Substitutions in a minibinder against a Mucilaginibacter protein

The target is the viral A-type inclusion protein from Mucilaginibacter, or possibly one domain of it.

Target sequence: MKNLKYILAITVLGGTLAQACKQEVSYKQVREEVITLHDKLMADDEKIMDHRLKLDTLISPAILTKIKTDKPETDTAKLHADVNNLRVEMYMAGNNMSEWMQKFQPEQDGKSNAEAVAYFEGEKQKVKSLDSLYTSLLEQSNGYLKKYNIKVDTALGEHHHMEM

Starting design: MVESEAEFLRAFLGFILRRIREDPEGEARNFRRLLRRMRRNPEVRARLMRDPEFREKAERARRILREAGFGELVRE

This is the structural model for those sequences.
């Protein structure tokens, strides 16, 4: 095993080398993972804002009246309350994102590689939690928009068709 | 490092602008924080100020906030 003498020299240094390899390999890569996850969140946040506008259209008096006329058994007061709660939750998710963005430090000057890795690993978990929250809210919103066939807000009052 | 911070602050300004009309007071505080981060890192500030798109967005944010009554929070 030609590697045994190298392994022994590296292993004598390697008690510290294993620590150094973790430090050396990791912080810039972990930072990039955080930034990549955050880029996805920024795209999803744009969808959140678009969906909130469409949900606002869904609970407008005109649309709720049409829903009630088409299906009188519909509890439109409850629909309004539930959709408005979802809109509020979507806005509050944006506040969570805002708080994270205010605190995130891509520059870790004066810190060791190990300290920077620990920081970015912690931030990665926070961004993953935000991603799960955004995904869940978009799924809930899509459920309402699909159920009531709300597609377009671009041409103020323009509708393709409604399915009830 | 400077590129990472500059790209992040560009994203932050875009986020501020998306929310600024619904919550101008909250986004004024965010914009003030963004300006403070730029002041603490002159190399980042210089790079951002060379970007015409960033300058236009920052000016638009400041104008909206001033019109909404929050000019004092974003003075600079």
């Amino acid at each position: 095993m030609k590697n045994l003498k190298y392994i022994l020299a590296i292993t004598v240094l390697g008690g510290t080398l294993a620590q150094a390899c973790k430090q050396e390999v990791s912080y810039k890569q972990v930072r990039e993972e955080v930034i990549t996850l955050h880029d996805k969140l920024m795209a999803d946040d744009e969808k959140i804002m678009d969906h909130r506008l469409k949900l606002d259209t869904l609970i407008s008096p005109a649309i709720l009246t049409k829903i009630k006329t088409d299906k009188p058994e519909t509890d439109t007061a409850k629909l309004h309350a539930d959709v408005n709660n979802l809109r509020v939750e979507m806005y509050m998710a944006g506040n969570n994102m805002s708080e994270w963005m205010q605190k995130f430090q891509p520059e870790q000057d004066g810190k060791s590689n190990a300290e920077a890795v620990a920081y970015f690993e912690g931030e990665k978990q926070k961004v993953k939690s935000l991603d799960s929250l955004y995904t869940s809210l978009l799924e809930q919103s899509n459920g309402y928009l699909k159920k009531y066939n709300i597609k377009v807000d671009t041409a103020l009052g323009e509708h393709h068709h409604m399915e009830m | 490092m400077v590129e990472s911070e500059a790209e992040f602050l560009r994203a932050f300004l875009g986020f501020i602008l998306r929310r600024i009309r619904e919550d101008p007071e909250g986004e004024a505080r965010n914009f003030r924080r963004l300006l403070r981060r730029m002041r603490r890192n002159p190399e980042v500030r210089a790079r951002l100020m060379r970007d015409p798109e960033f300058r236009e967005k920052a000016e638009r944010a400041r104008r909206i906030l001033r019109e909404a009554g929050f000019g004092e929070l974003v003075r600079e």

Everything said here about binding comes from computed structures and outcomes, not from measurement.

The first trial, p.Glu22Leu in the binder's first helix, comes out ahead of the starting design in the prediction. The glutamate forms a salt bridge with target Arg52 and rests against Tyr91, whereas leucine lies against target Met49 and Leu53. Nearby, binder Arg19 gives up a hydrogen bond to target Tyr91 and gains a salt bridge with Asp45. Burying a nonpolar side chain against two others plausibly repays the loss of an ion pair that competes with water. This variant becomes the working design.

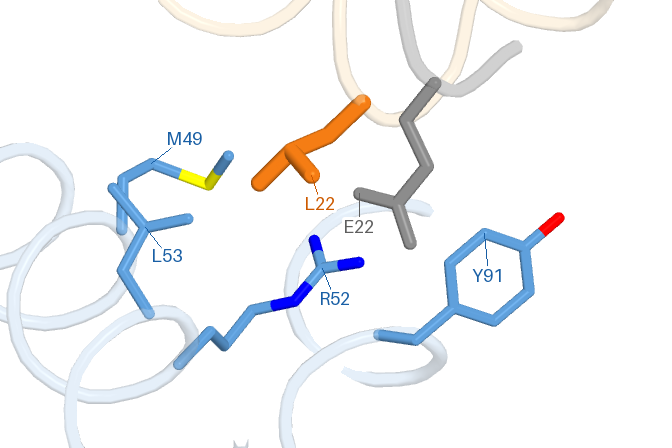
The p.Glu22Leu site, with the old side chain in gray, the new one in orange and target Met49, Arg52, Leu53 and Tyr91 in blue. Only one of the repeated predictions is pictured each time, with dashes for its possible hydrogen bonds; a bond that most other predictions lack is treated as absent in the text.

The second trial, p.Ser4Asp in the binder's N-terminal loop, is predicted to bind far worse than the working design. Serine only grazes the target. Aspartate makes a salt bridge with target Arg31 and touches Ile35, but also sits close to the negatively charged Glu32, while binder Asp23 loses its salt bridge with target Arg52. Repulsion may offset the new ion pair, although the contacts hardly account for so large a loss. Ser4 is retained.

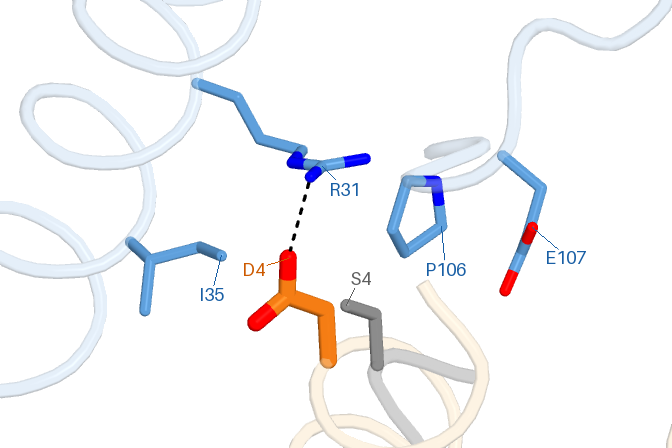
The p.Ser4Asp site with target Arg31, Ile35, Pro106 and Glu107.

In the third trial, p.Phe8Tyr in the first helix underperforms by a wide margin in silico. Phenylalanine nestles against target Trp100, Met101 and Phe104, where a helix gives way to a loop. Tyrosine keeps only Met101, the binder shifts, and binder residues 12, 15 and 19 each lose a contact. The added hydroxyl probably fits poorly among these largely nonpolar side chains, and the substitution is discarded.

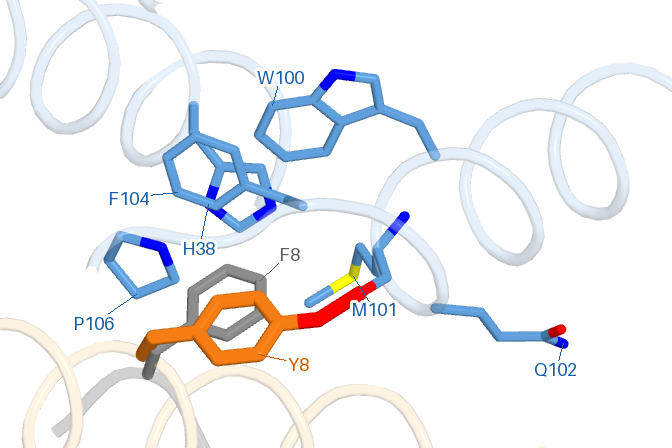
The p.Phe8Tyr site with target Trp100, Met101, Phe104 and their neighbours.

With p.Leu22Lys, the fourth trial falls far behind in the prediction. Lysine still reaches target Met49 but not Leu53, and binder Asp23 exchanges its salt bridge with target Arg52 for a hydrogen bond to Tyr91. The likely cost is twofold: less of the nonpolar patch is covered, and a positive charge is brought into the neighbourhood of Arg52. Leu22 stays.

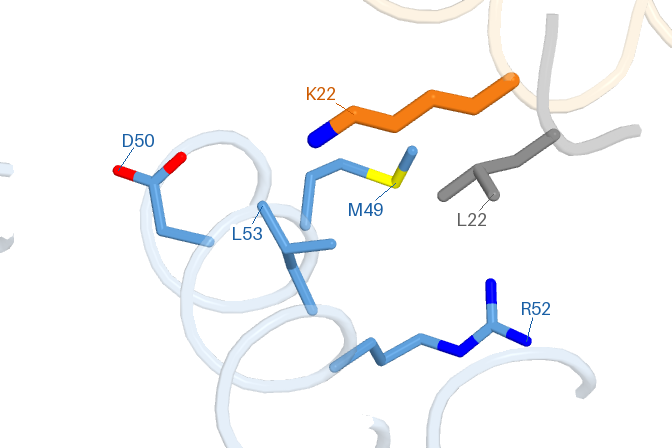
The p.Leu22Lys site with target Met49, Asp50, Arg52 and Leu53.

The fifth trial introduces p.Phe15Glu, midway along the first helix, and predicted binding is much worse. The phenylalanine ring spans two target helices, touching Met42 and Asp45 on one and Met97, Ser98 and Met101 on the other. Glutamate still meets the three methionines and hydrogen-bonds to Ser98, but the binder moves and its Arg18 and Arg19 both lose target Met49. One hydrogen bond seems poor compensation for burying a carboxylate among methionines and near Asp45. The working design is unchanged.

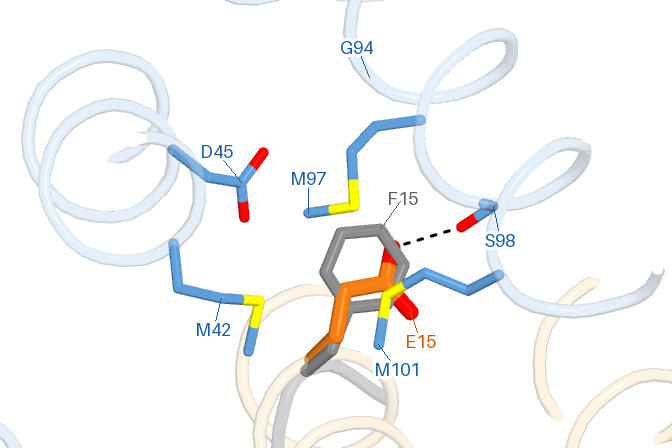
The p.Phe15Glu site with target Met42, Asp45, Met97, Ser98 and Met101.

The sixth trial, p.Leu22Ile, underperforms the working design in silico. Isoleucine leaves target Met49 and Leu53 and leans on Tyr91 instead, and new contacts from binder Met1, Ser4 and Ala11 do not make up the difference. Since the two side chains are isomers, shape is the probable cause: isoleucine branches next to the backbone and presents its bulk differently from a helix. It is not adopted.

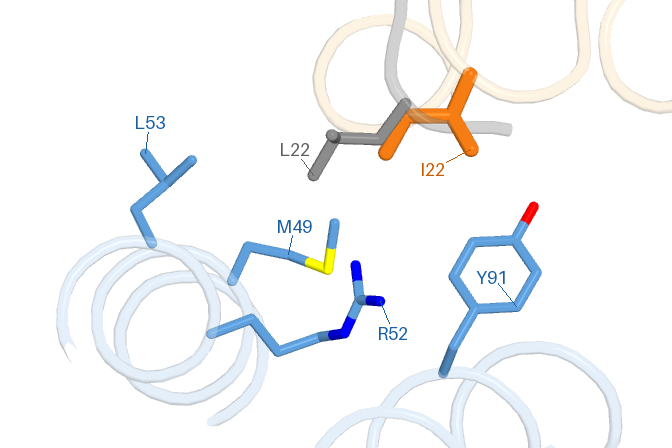
The p.Leu22Ile site with target Met49, Arg52, Leu53 and Tyr91.

For p.Leu22Val, the seventh trial, the prediction is also worse binding. The shorter valine keeps target Met49 but misses Leu53, and the salt bridge between binder Asp23 and target Arg52 disappears. Taken with isoleucine, this suggests that hydrophobicity alone is not enough, and that the site prefers leucine's branch farther from the backbone. Leucine is kept.

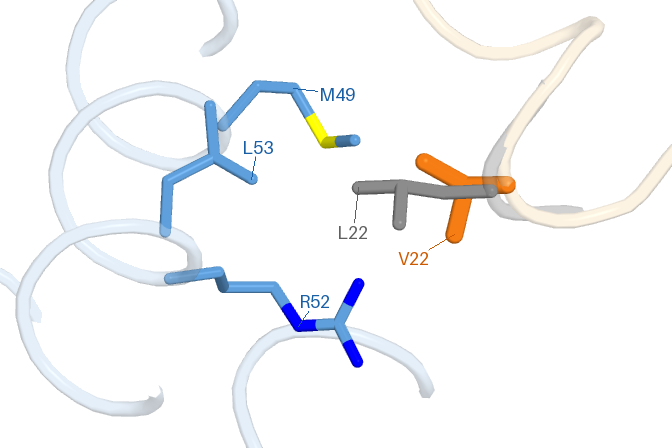
The p.Leu22Val site with target Met49, Arg52 and Leu53.

The eighth trial makes p.Asp23Ala, in the loop after the first helix, and comes out well behind in the prediction. Aspartate pairs with target Arg52 and lies against Tyr91. Alanine cannot form the salt bridge and scarcely reaches the tyrosine, and the neighbouring binder Leu22 loses target Met49. The aspartate may therefore both supply a polar contact and hold this end of the helix in place. It remains in the design.

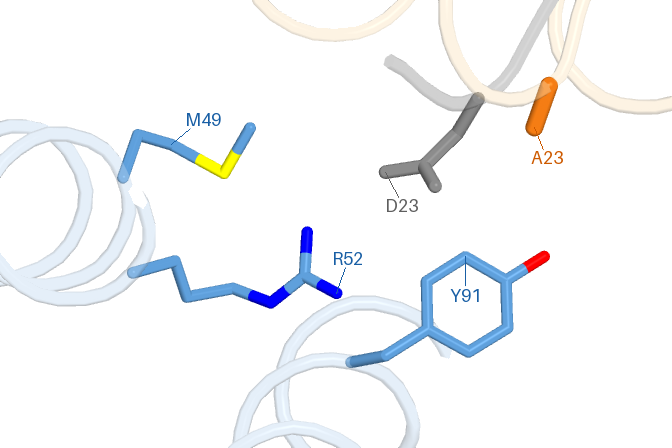
The p.Asp23Ala site with target Met49, Arg52 and Tyr91.

In the ninth trial, p.Phe15Trp is predicted to bind worse. Tryptophan retains target Met42, Asp45, Met97 and Met101, adds Gly94 and hydrogen-bonds to Ser98. Around it, binder Arg18 switches its salt bridge from target Asp45 to Glu46, and binder Asp23 loses Arg52. The larger ring appears to suit the chemistry of the site while disturbing the surrounding fit, so its extra contacts bring no advantage. Phe15 stays.

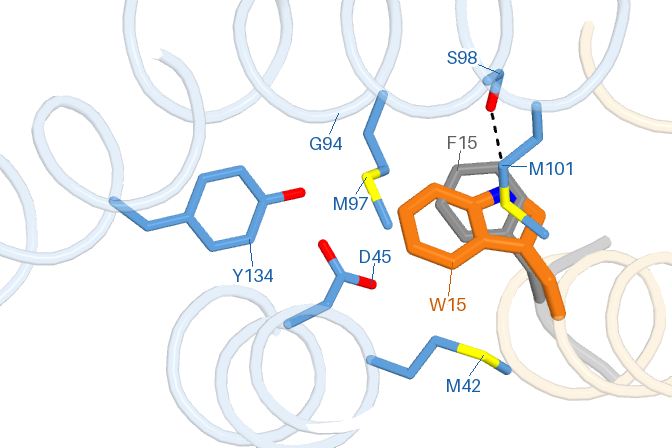
The p.Phe15Trp site with target Met42, Gly94, Met97, Ser98, Met101 and nearby residues.

The tenth trial, p.Arg18Tyr in the first helix, underperforms heavily in silico. Arginine forms a salt bridge with target Asp45 and lies along Glu46 and Met49. The variant docks in a different way, with the tyrosine against target Pro106, so this is no simple local exchange. A positive charge facing the acidic stretch of the target probably helps to set the binder's orientation, and Arg18 is retained.

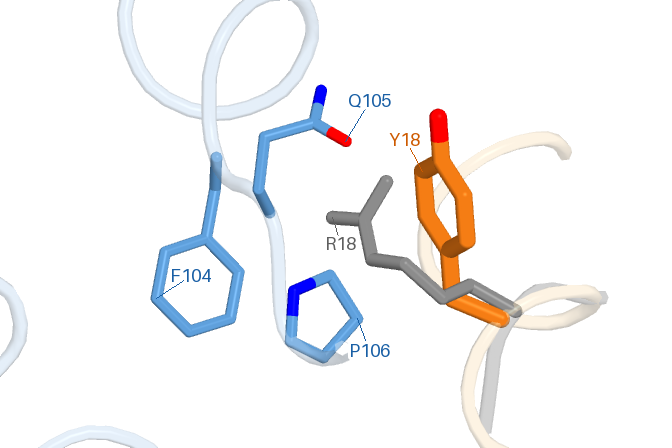
The p.Arg18Tyr site with target Phe104, Gln105 and Pro106, the old binder laid onto the new pose.

The eleventh trial tests p.Phe15Met, which lands far behind in the prediction. Methionine holds on to target Met97 and Met101 but loses Met42, Asp45 and Ser98, and so no longer bridges the two helices. Of the replacements for Phe15, the aromatic one costs least, which suggests that the site needs a broad, flat ring of about phenylalanine's size. The substitution is dropped.

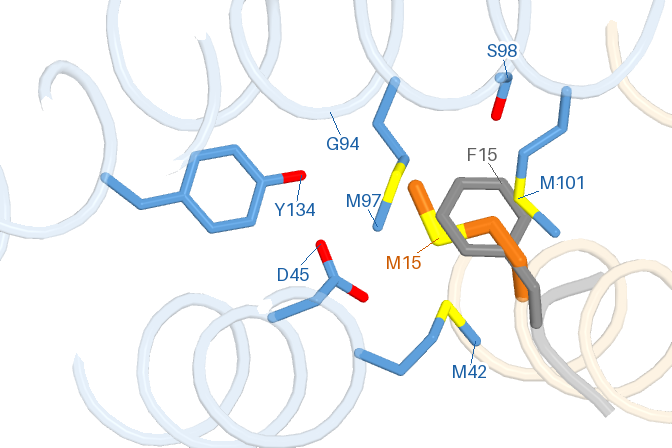
The p.Phe15Met site with target Met42, Asp45, Met97, Ser98 and Met101.

In the twelfth trial, p.Phe12Leu in the first helix outperforms the working design in silico. Leucine touches the same target residues as phenylalanine, Met101 and Gln102, and the differences lie elsewhere. Hydrogen bonds form from binder Arg19 to target Asn95, from binder Asp23 to target Tyr91 and from binder Asn30 to target Ser98. Arg19 also leaves target Asp45 and Met49 and is no longer near the like-charged Arg52. The smaller side chain may let the binder settle more comfortably, though its own contacts do not explain the gain. Leu12 joins Leu22 in the working design.

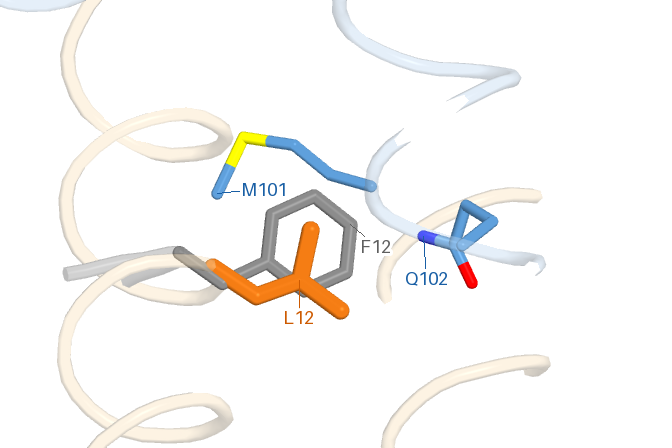
The p.Phe12Leu site with target Met101 and Gln102.

The thirteenth trial, p.Glu3Tyr in the N-terminal loop, comes out about level in the prediction. Glutamate has no lasting contact with the target, while tyrosine lies on target Ile35 and hydrogen-bonds to Asp39. However, binder Arg19 returns to its previous arrangement, and its hydrogen bond is lost along with that of Asp23 to target Tyr91. The gains and losses may simply cancel, and Glu3 is kept.

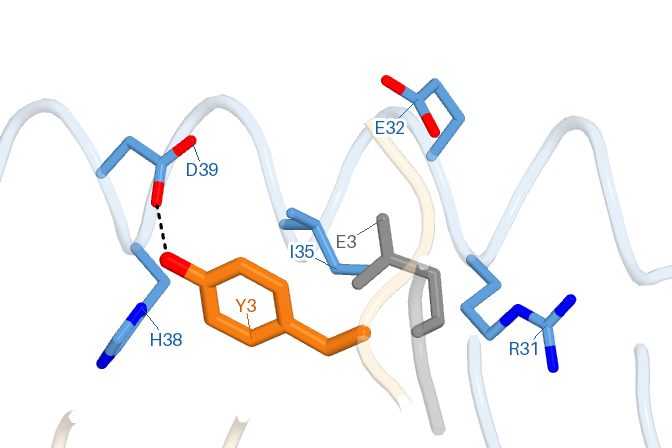
The p.Glu3Tyr site with target Ile35, Asp39 and their neighbours.

Predicted binding is essentially unchanged in the fourteenth trial, p.Ala11Val in the first helix. Alanine only brushes target His38, Met42 and Met101, whereas valine makes firm contact with Met42, and binder Phe15 picks up target Gly94. There seems to be room for a slightly larger nonpolar group but little reward for filling it, perhaps because valine is less suited to a helix. Ala11 remains.

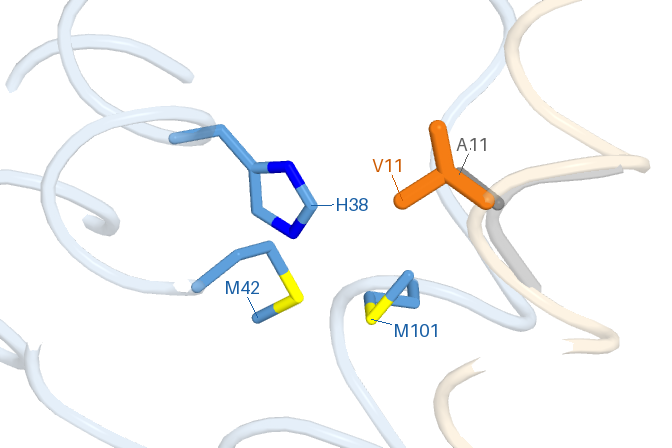
The p.Ala11Val site with target His38, Met42 and Met101.

The fifteenth trial, p.Phe8Asn, is predicted to bind much worse. In the current working design, the phenylalanine is surrounded by target His38, Trp100, Met101, Phe104 and Pro106. Asparagine makes only glancing contact with Met101 and Phe104, and binder Arg18 and Arg19 lose hydrogen bonds farther along the helix. A small polar amide presumably leaves this pocket unfilled, and it is not carried forward.

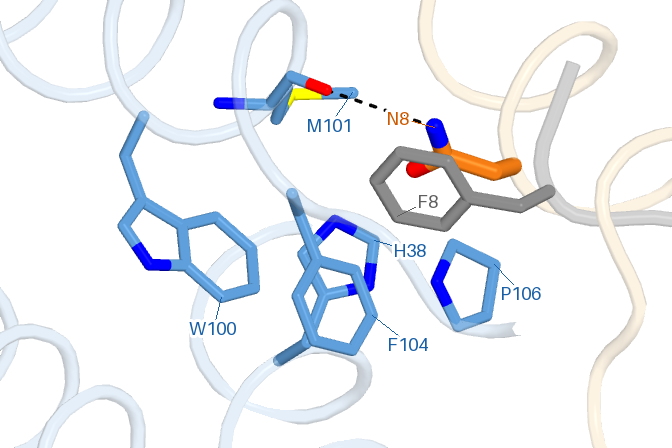
The p.Phe8Asn site with target His38, Trp100, Met101, Phe104 and Pro106.

In the sixteenth trial, p.Asn30Glu in the binder's second helix performs about as well as the working design in silico. Asparagine hydrogen-bonds to target Ser98 and has a backbone hydrogen bond with Gln102. Glutamate keeps the backbone bond and trades Ser98 for a further bond to Gln102. One polar contact replaces another, apparently at similar value, and Asn30 is left in place.

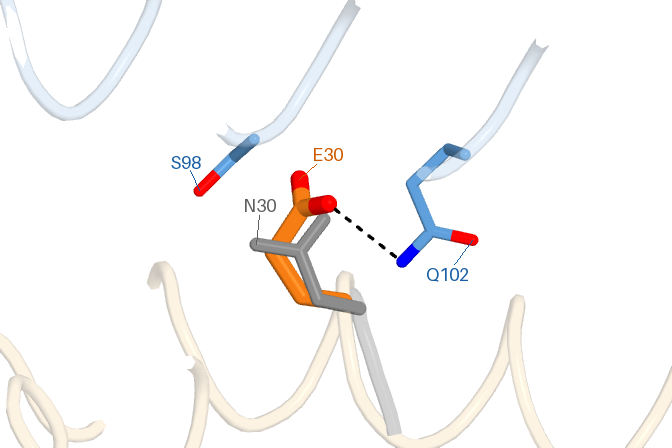
The p.Asn30Glu site with target Ser98 and Gln102.

The seventeenth trial, p.Arg37His in the second helix, comes out far behind in the prediction. Arginine hydrogen-bonds to the backbone of target Met101, Gln102 and Phe104, at the end of a helix, where exposed carbonyls favour a positive hydrogen-bond donor. The variant cannot be placed on the target with any confidence, so its contacts are unknown. Histidine, shorter and mostly uncharged, is probably unable to cap the helix in the same way. Arg37 is retained.

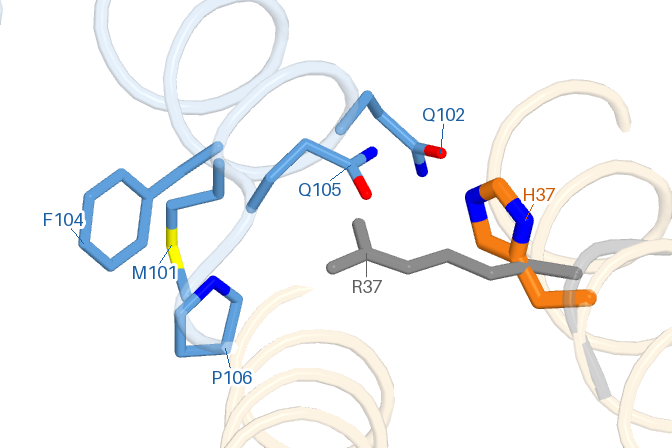
The p.Arg37His site with target Met101, Gln102 and Phe104, the variant laid onto the earlier design's pose.

The eighteenth trial applies p.Phe8Tyr to the design that now carries Leu12, and it again underperforms greatly in silico. Tyrosine keeps target Met101, Phe104 and Pro106 but loses His38 and Trp100. It also hydrogen-bonds to the backbone of Met101, while binder Arg37 loses its own bond there, so the two may compete. The poor result in both backgrounds suggests that the pocket does not accommodate the hydroxyl even when it finds a partner. Phe8 stays.

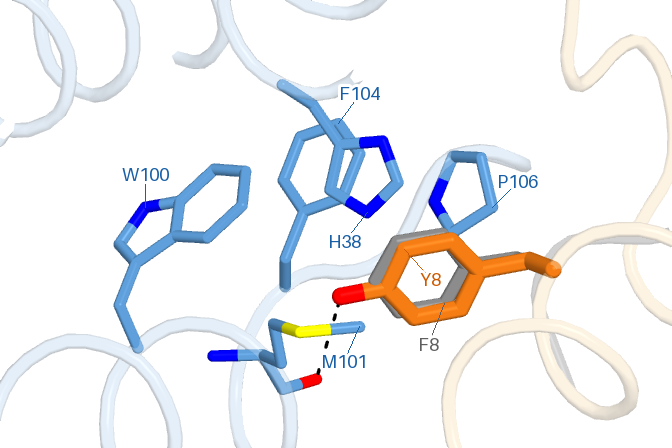
The p.Phe8Tyr site with target His38, Trp100, Met101, Phe104 and Pro106.

The best design overall is that of the twelfth trial, p.Phe12Leu/p.Glu22Leu. It is predicted to bind far better than the starting design, and its interface is modelled with confidence.

Final design: MVESEAEFLRALLGFILRRIRLDPEGEARNFRRLLRRMRRNPEVRARLMRDPEFREKAERARRILREAGFGELVRE

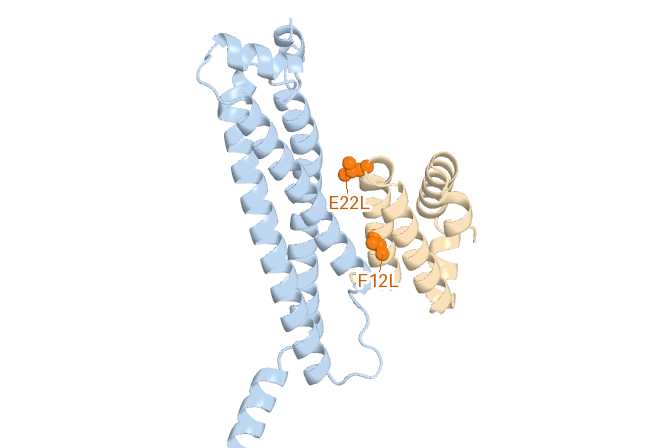
The final complex, with the target in pale blue, the binder in pale orange and the side chains that differ from the start as orange spheres.

For this target, the predictions favour a row of well-fitted nonpolar side chains along the binder's first helix. Phenylalanine is preferred at position 8, in the pocket around target Trp100, Met101 and Phe104, and at position 15, across target Met42, Met97 and Met101. Leucine is preferred at position 12, beside target Met101 and Gln102, and at position 22, where it finally rests on target Met49, Arg52 and Tyr91. Around these, the predictions favour binder Arg18 facing target Asp45, binder Asp23 by target Tyr91 and Arg52, and binder Arg37 bonded to the target backbone at Met101, Gln102 and Phe104.

Binder positions 3, 11 and 30 each tolerate the one alternative tried, without predicted benefit. The predictions argue against a hydroxyl or a small polar group at position 8, a charged, flexible or oversized side chain at 15, a charged or β-branched one at 22, aspartate at 4, and the loss of the charges at 18, 23 and 37. An added hydrogen bond or salt bridge is not in itself a sign of better predicted binding, which appears to depend more on preserving the fit of these anchoring residues.